A proline, the first of three that alternate along a single loop, was the most distinctive residue of the site. The target was a bacterial (S)-ureidoglycine aminohydrolase cupin domain-containing protein, and the binder was a helical minibinder of 81 residues. No assay lay behind this account: every structure and every binding outcome was a computed prediction.

Target sequence: MPNDNAARVLHVSVVDAPLEPAPIPAQDIVSGAPEAFVTLLWRNEEGTLFNGVWHCTPGTFYLDHPDETVAFIEGRATVTPEGGEPVELTAGDAGFFPNGTRVLWEVHETVRKAFHNHDPNGRLLAGG

Starting binder sequence: MPLTKEDAYEIKAEIEELKEDARSDDEEVRRAALARMNELRNEVKERLKEEFSPEKVDYFMRIYGPFLYLLPENLEILRRR

In the starting model, the binder's first two helices lay along the target loop carrying Pro21, Pro23 and Pro25. The rest of the binder reached across neighbouring strands and toward the target's C-terminal helix. Each round made one substitution in the baseline, meaning the best design up to that point.

## Round 1: Y59E

Y59E, in the binder's third helix, weakened the modelled interaction. Tyr59 had formed a hydrogen bond with the target's Asp119 and rested against Gly122 and Leu125. With glutamate there, the binder could not be placed reliably. A likely explanation is that the substitution removed both a ring and a hydrogen bond donor while bringing a negative charge toward the aspartate. The starting design remained the baseline.

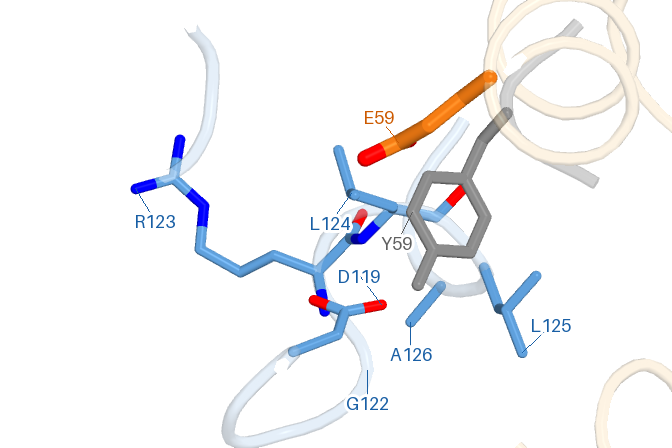
Y59E beside target Asp119 and Gly122 to Ala126, with the old side chain in gray, the new one in orange and target residues in blue. These views use one predicted model apiece and draw its polar contacts as dashes; the text follows the consensus of the predictions, so the two can differ.

## Round 2: R30Q

Predicted affinity fell with R30Q in the second helix. The binder's Arg30 had lain against the target's Glu35 in a salt bridge, and the variant had no dependable binding geometry. Glutamine can donate hydrogen bonds but is shorter and uncharged, which suggested that polarity alone could not replace the ion pair. Arginine was kept.

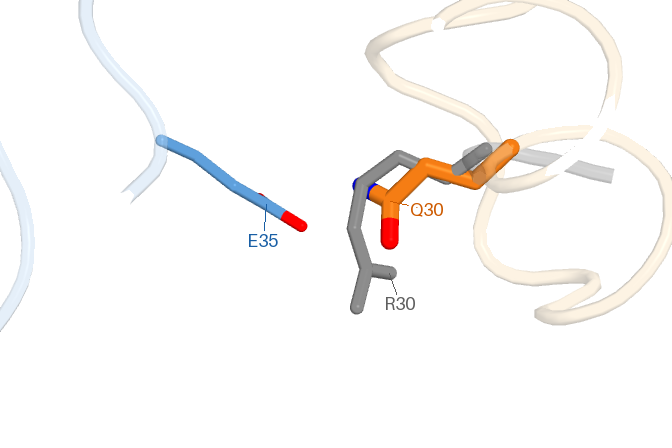
R30Q near target Glu35, with the variant superimposed on the earlier pose.

## Round 3: I63K

The third-helix substitution I63K lowered predicted affinity. Ile63 had nestled against the target's Phe50 and Pro66, a nonpolar surface well suited to a branched hydrocarbon. The lysine variant's position was uncertain, plausibly because covering this patch would have stripped water from its charged amino group. The baseline stood.

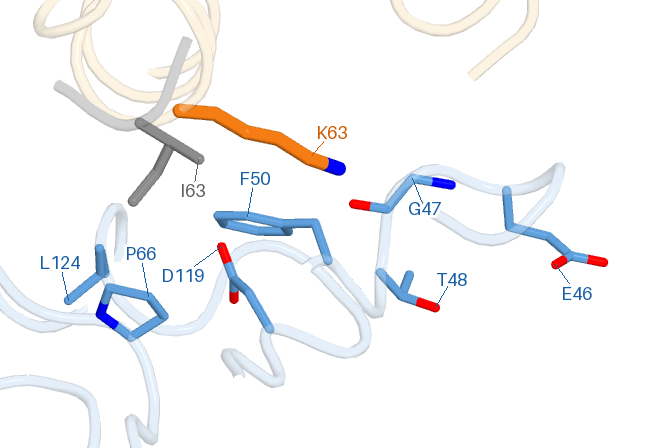
I63K overlaid on the earlier pose, among target residues including Phe50, Pro66 and Asp119.

## Round 4: M37I

With M37I in the second helix, the modelled interaction grew stronger. Isoleucine touched the same target residues as methionine had, Pro21 and Pro23. Elsewhere, the binder's Tyr69 gained a hydrogen bond to the backbone of the target's Leu40.

The unchanged local partners did not explain the gain. Isoleucine has less flexibility to lose on binding and may have seated the helix better against the rigid prolines. M37I was carried forward.

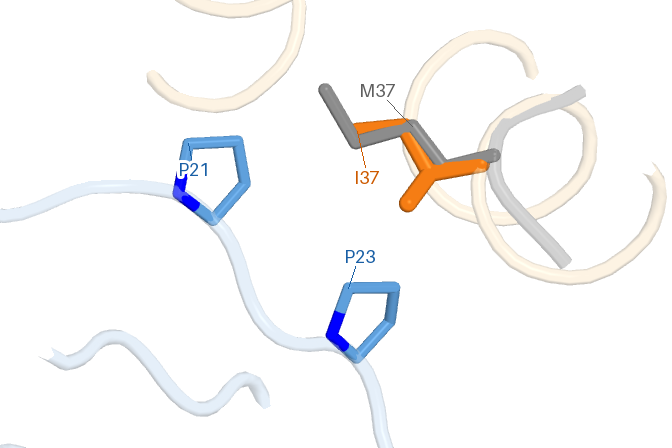
M37I alongside target Pro21 and Pro23.

## Round 5: L34M

L34M, one turn away on the same helix, raised predicted affinity. Leu34 had contacted the target's Pro23 and Glu35. Methionine kept Pro23, left Glu35, and reached Pro21 and Phe37. Its longer, unbranched chain apparently traded a charged neighbour for a more nonpolar setting, where a polarizable sulfur could sit well near an aromatic ring. The new baseline held both L34M and M37I.

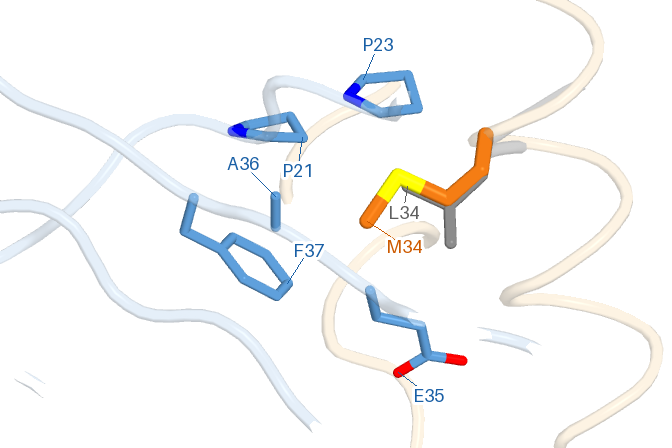
L34M with target Pro21, Pro23, Glu35, Ala36 and Phe37.

## Round 6: Y64D

Predicted affinity fell sharply with Y64D in the third helix. Tyr64 had hydrogen-bonded to the backbone of the target's Gly47 and leaned on that residue and Leu124. Aspartate found no lasting partner, and the binder shifted. Its Lys56 lost hold of the target's Leu125, while its Arg23 gained a salt bridge to the target's Glu20 and its Glu16 moved clear of that same acid.

Those improved charge pairings did not compensate. The short carboxylate probably could neither fill the ring's space nor donate a hydrogen bond as the hydroxyl could. Tyrosine stayed.

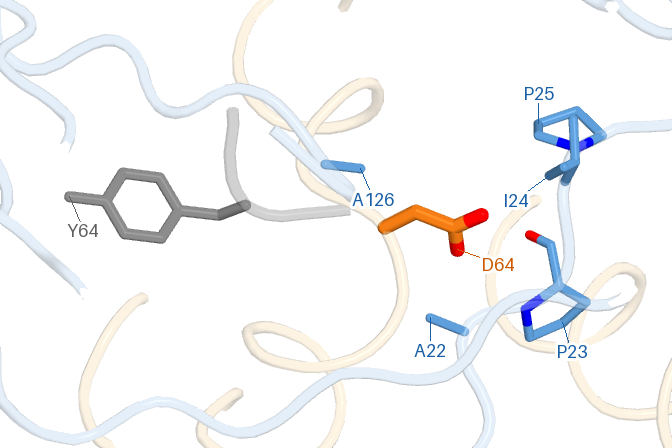
Y64D with the old binder superimposed on the new pose, showing target Ala22 to Pro25 and Ala126.

## Round 7: L78F

L78F, in the fourth helix, left predicted affinity about the same. Leucine had only grazed the target's Leu125, and phenylalanine met it more fully, but the binder's Lys56 lost its hydrogen bond to that residue's backbone. The two changes may have cancelled, or neither may have mattered much. The substitution was not adopted.

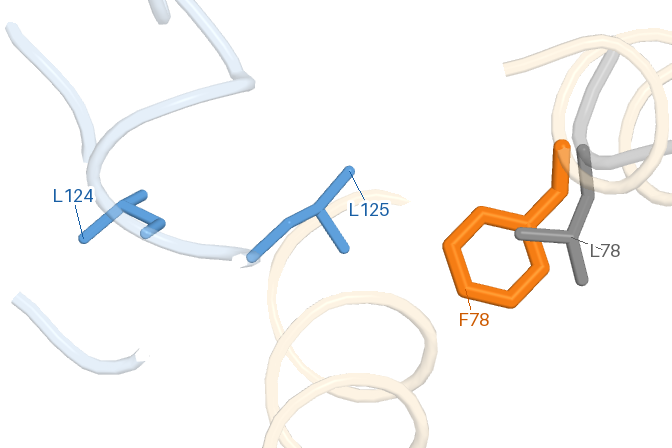
L78F next to target Leu124 and Leu125.

## Round 8: A22Y

A22Y in the first helix made the modelled interaction much weaker. The methyl group of Ala22 had sat directly against the target's Pro21, and no trustworthy arrangement emerged with tyrosine in its place. The helix probably approached the loop too closely to admit a large ring. The baseline kept alanine.

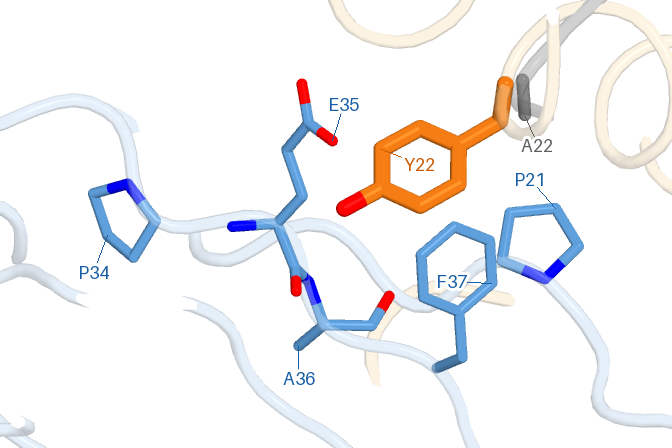
A22Y overlaid on the earlier pose, with target Pro21 and Pro34 to Phe37.

## Round 9: E73K

After the charge reversal E73K in the fourth helix, the modelled interaction was essentially unchanged. Both side chains merely brushed the target's Arg43, and a new hydrogen bond from the binder's Tyr64 to the target's Asp119 brought no evident benefit. Water likely screened the charges at so marginal a contact. Glu73 was retained.

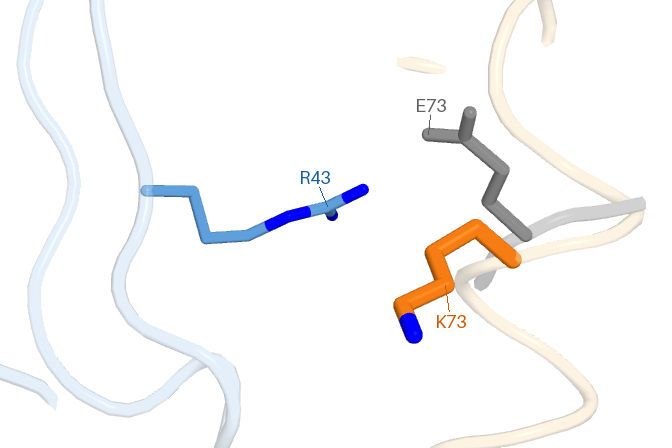
E73K beside target Arg43.

## Round 10: Y64E

Y64E brought a large fall in predicted affinity. The tyrosine that had met the target's Gly47 and Leu124 was gone, and the binder's placement became unreliable. Glutamate reaches one carbon farther than aspartate, yet it too fared badly. Together the two variants suggested a need for the ring, the hydroxyl or both, though an aversion to negative charge could not be excluded. The baseline was unaltered.

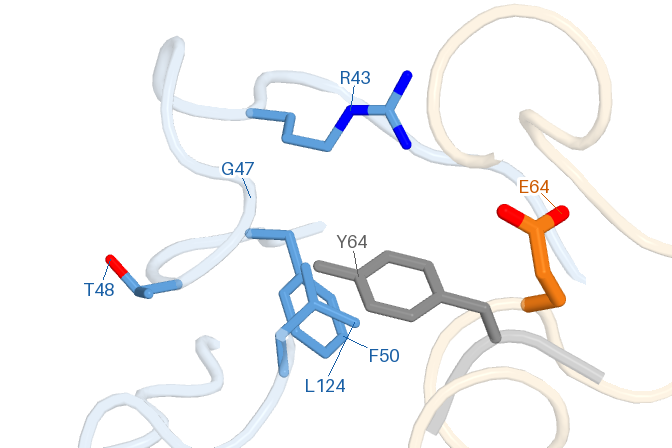
Y64E superimposed on the earlier pose, with target Arg43, Gly47, Thr48, Phe50 and Leu124.

## Round 11: R81V

Predicted affinity held roughly level with R81V at the binder's C terminus. Arginine had touched the target's Leu125, whereas valine made no persistent contact. The binder also lost the hydrogen bond from Lys56 to the target's Leu125 backbone and the contact from Ile77 to the target's Arg43. These peripheral interactions thus appeared to contribute little. The substitution was set aside.

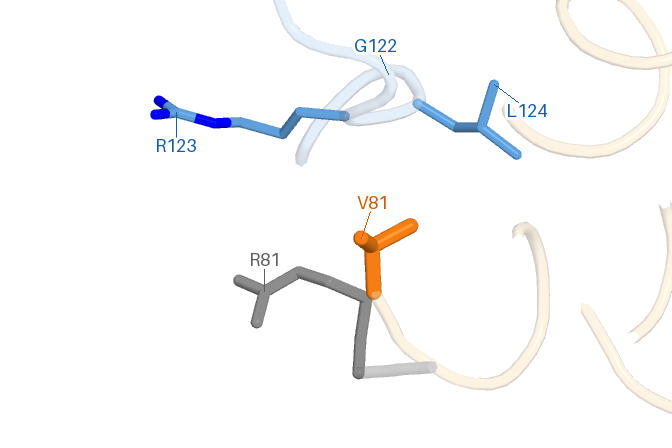
R81V with the old binder overlaid on the new pose, showing target Gly122, Arg123 and Leu124.

## Round 12: F67I

F67I, in the loop after the third helix, greatly weakened the modelled interaction. Phe67 had spread across Val38, Leu40 and Phe50 on the target's strands, and isoleucine reached only Leu40. A hydrogen bond gained between the binder's Arg41 and the backbone of the target's Pro23 did not offset the loss. Hydrophobicity alone seemed insufficient on a patch that called for a broad, flat ring. Phenylalanine remained.

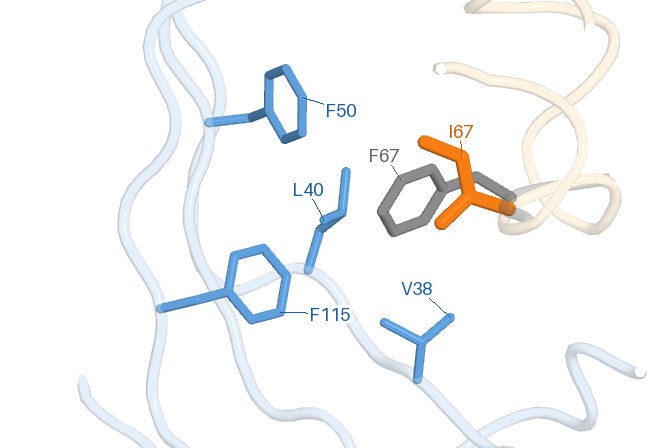
F67I with target Val38, Leu40, Phe50 and Phe115.

## Round 13: R23H

Predicted affinity rose with R23H in the first helix. Like arginine, histidine hydrogen-bonded to the backbone of the target's Leu19 and lay against Phe37. Nearby, the binder's Lys19 gained contact with the target's Glu20.

With the same partners at position 23, the cause was not clear from the contacts. A compact ring may have done the same work with less loss of freedom, or left Lys19 more room. R23H joined L34M and M37I in the baseline.

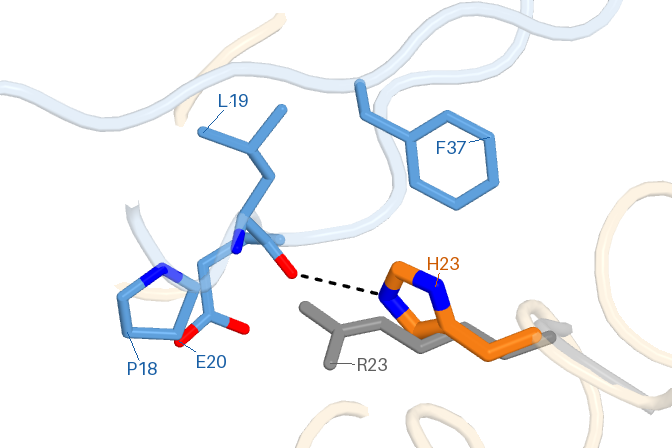
R23H among target Pro18, Leu19, Glu20 and Phe37.

## Round 14: F67E

The modelled interaction became weaker with F67E. Glutamate, like isoleucine before it, kept the target's Leu40 but lost Val38 and Phe50. Since a charged and a nonpolar replacement gave up the same partners, lost coverage was the likeliest common cause. The contacts did not explain why the fall was smaller here, and the two rounds had different baselines. Phe67 was again kept.

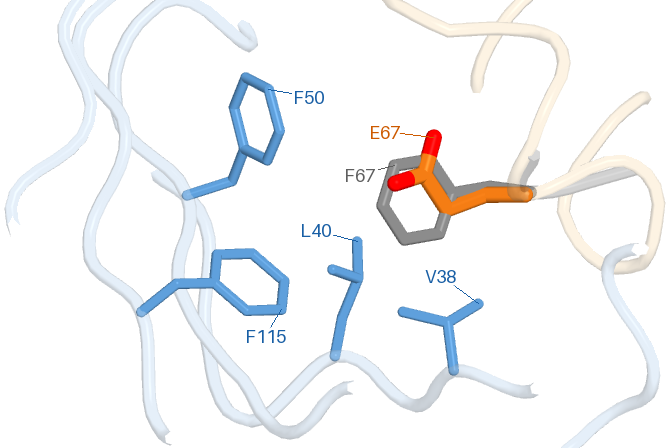
F67E shown with target Val38, Leu40, Phe50 and Phe115.

## Round 15: R30E

R30E sent predicted affinity steeply down. It put an acid where arginine had paired with the target's Glu35, and the complex could no longer be modelled with confidence. Glutamine had only removed the attraction, whereas glutamate presumably added repulsion. Unlike the reversal at binder position 73, this one struck an established salt bridge. It was discarded.

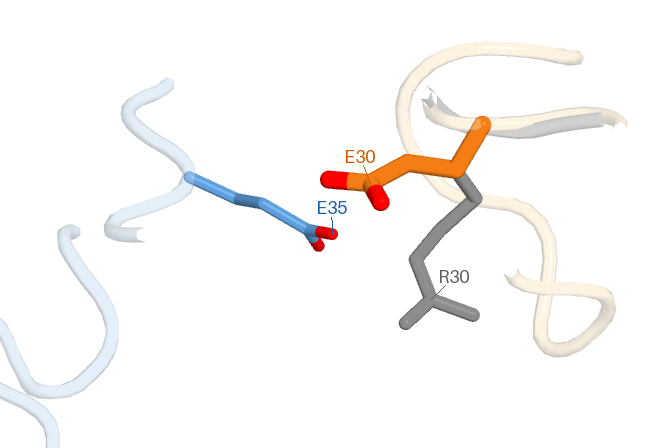
R30E near target Glu35, with the variant overlaid on the earlier pose.

## Round 16: Y59F

With Y59F, the modelled interaction was far weaker. The ring still touched the target's Asn121 and Leu125, but the hydrogen bond and all contact with Asp119 disappeared. The binder's Ile77 also parted from the target's Arg43, and its Glu16 no longer lay close to the target's Glu20.

Because phenylalanine lacks only the hydroxyl, this round isolated that group. Both replacements at position 59 were consistent with a need to donate a hydrogen bond to Asp119. Tyrosine was retained.

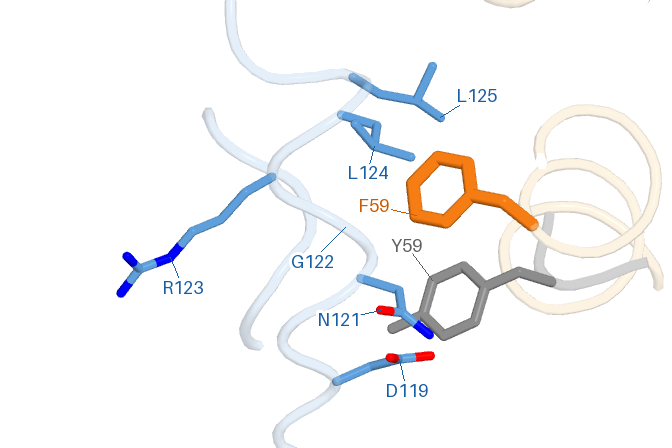
Y59F beside target Asp119 and Asn121 to Leu125.

## The resulting design

The best design was the baseline set in round 13, carrying R23H, L34M and M37I. Its predicted affinity was far above that of the starting binder, and its interface was modelled with confidence.

Final binder sequence: MPLTKEDAYEIKAEIEELKEDAHSDDEEVRRAAMARINELRNEVKERLKEEFSPEKVDYFMRIYGPFLYLLPENLEILRRR

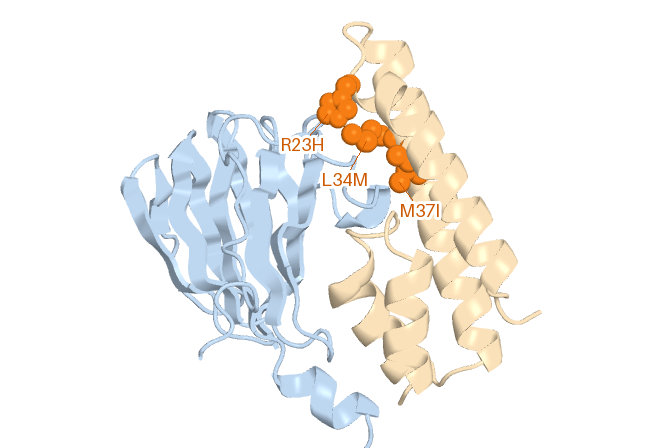
The whole final complex, with the target in pale blue, the binder in pale orange, and the side chains from R23H, L34M and M37I as orange spheres.

## What the target wanted

Along the target's proline-rich loop and the adjoining Phe37, where all the improving substitutions lay, the predictions favored a close fit of shape. That meant isoleucine at binder position 37, a long nonpolar methionine at 34, and a compact hydrogen-bonding histidine at 23, with a small side chain preserved at 22.

The rest of the modelled interface depended on residues present from the start. The predictions favored a positive Arg30 opposite the target's Glu35, the Tyr59 hydroxyl toward its Asp119, and a nonpolar Ile63 on its Phe50 and Pro66. They also favored Tyr64 at the target's Gly47 backbone and an aromatic Phe67 across its Val38, Leu40 and Phe50. Binder positions 73, 78 and 81 were indifferent to the one substitution tried at each.

The changes to avoid in the binder, by these predictions, were bulk at 22, loss of the positive charge at 30, loss of the hydroxyl at 59, lysine at 63, and acidic or smaller side chains in place of the rings at 59, 64 and 67.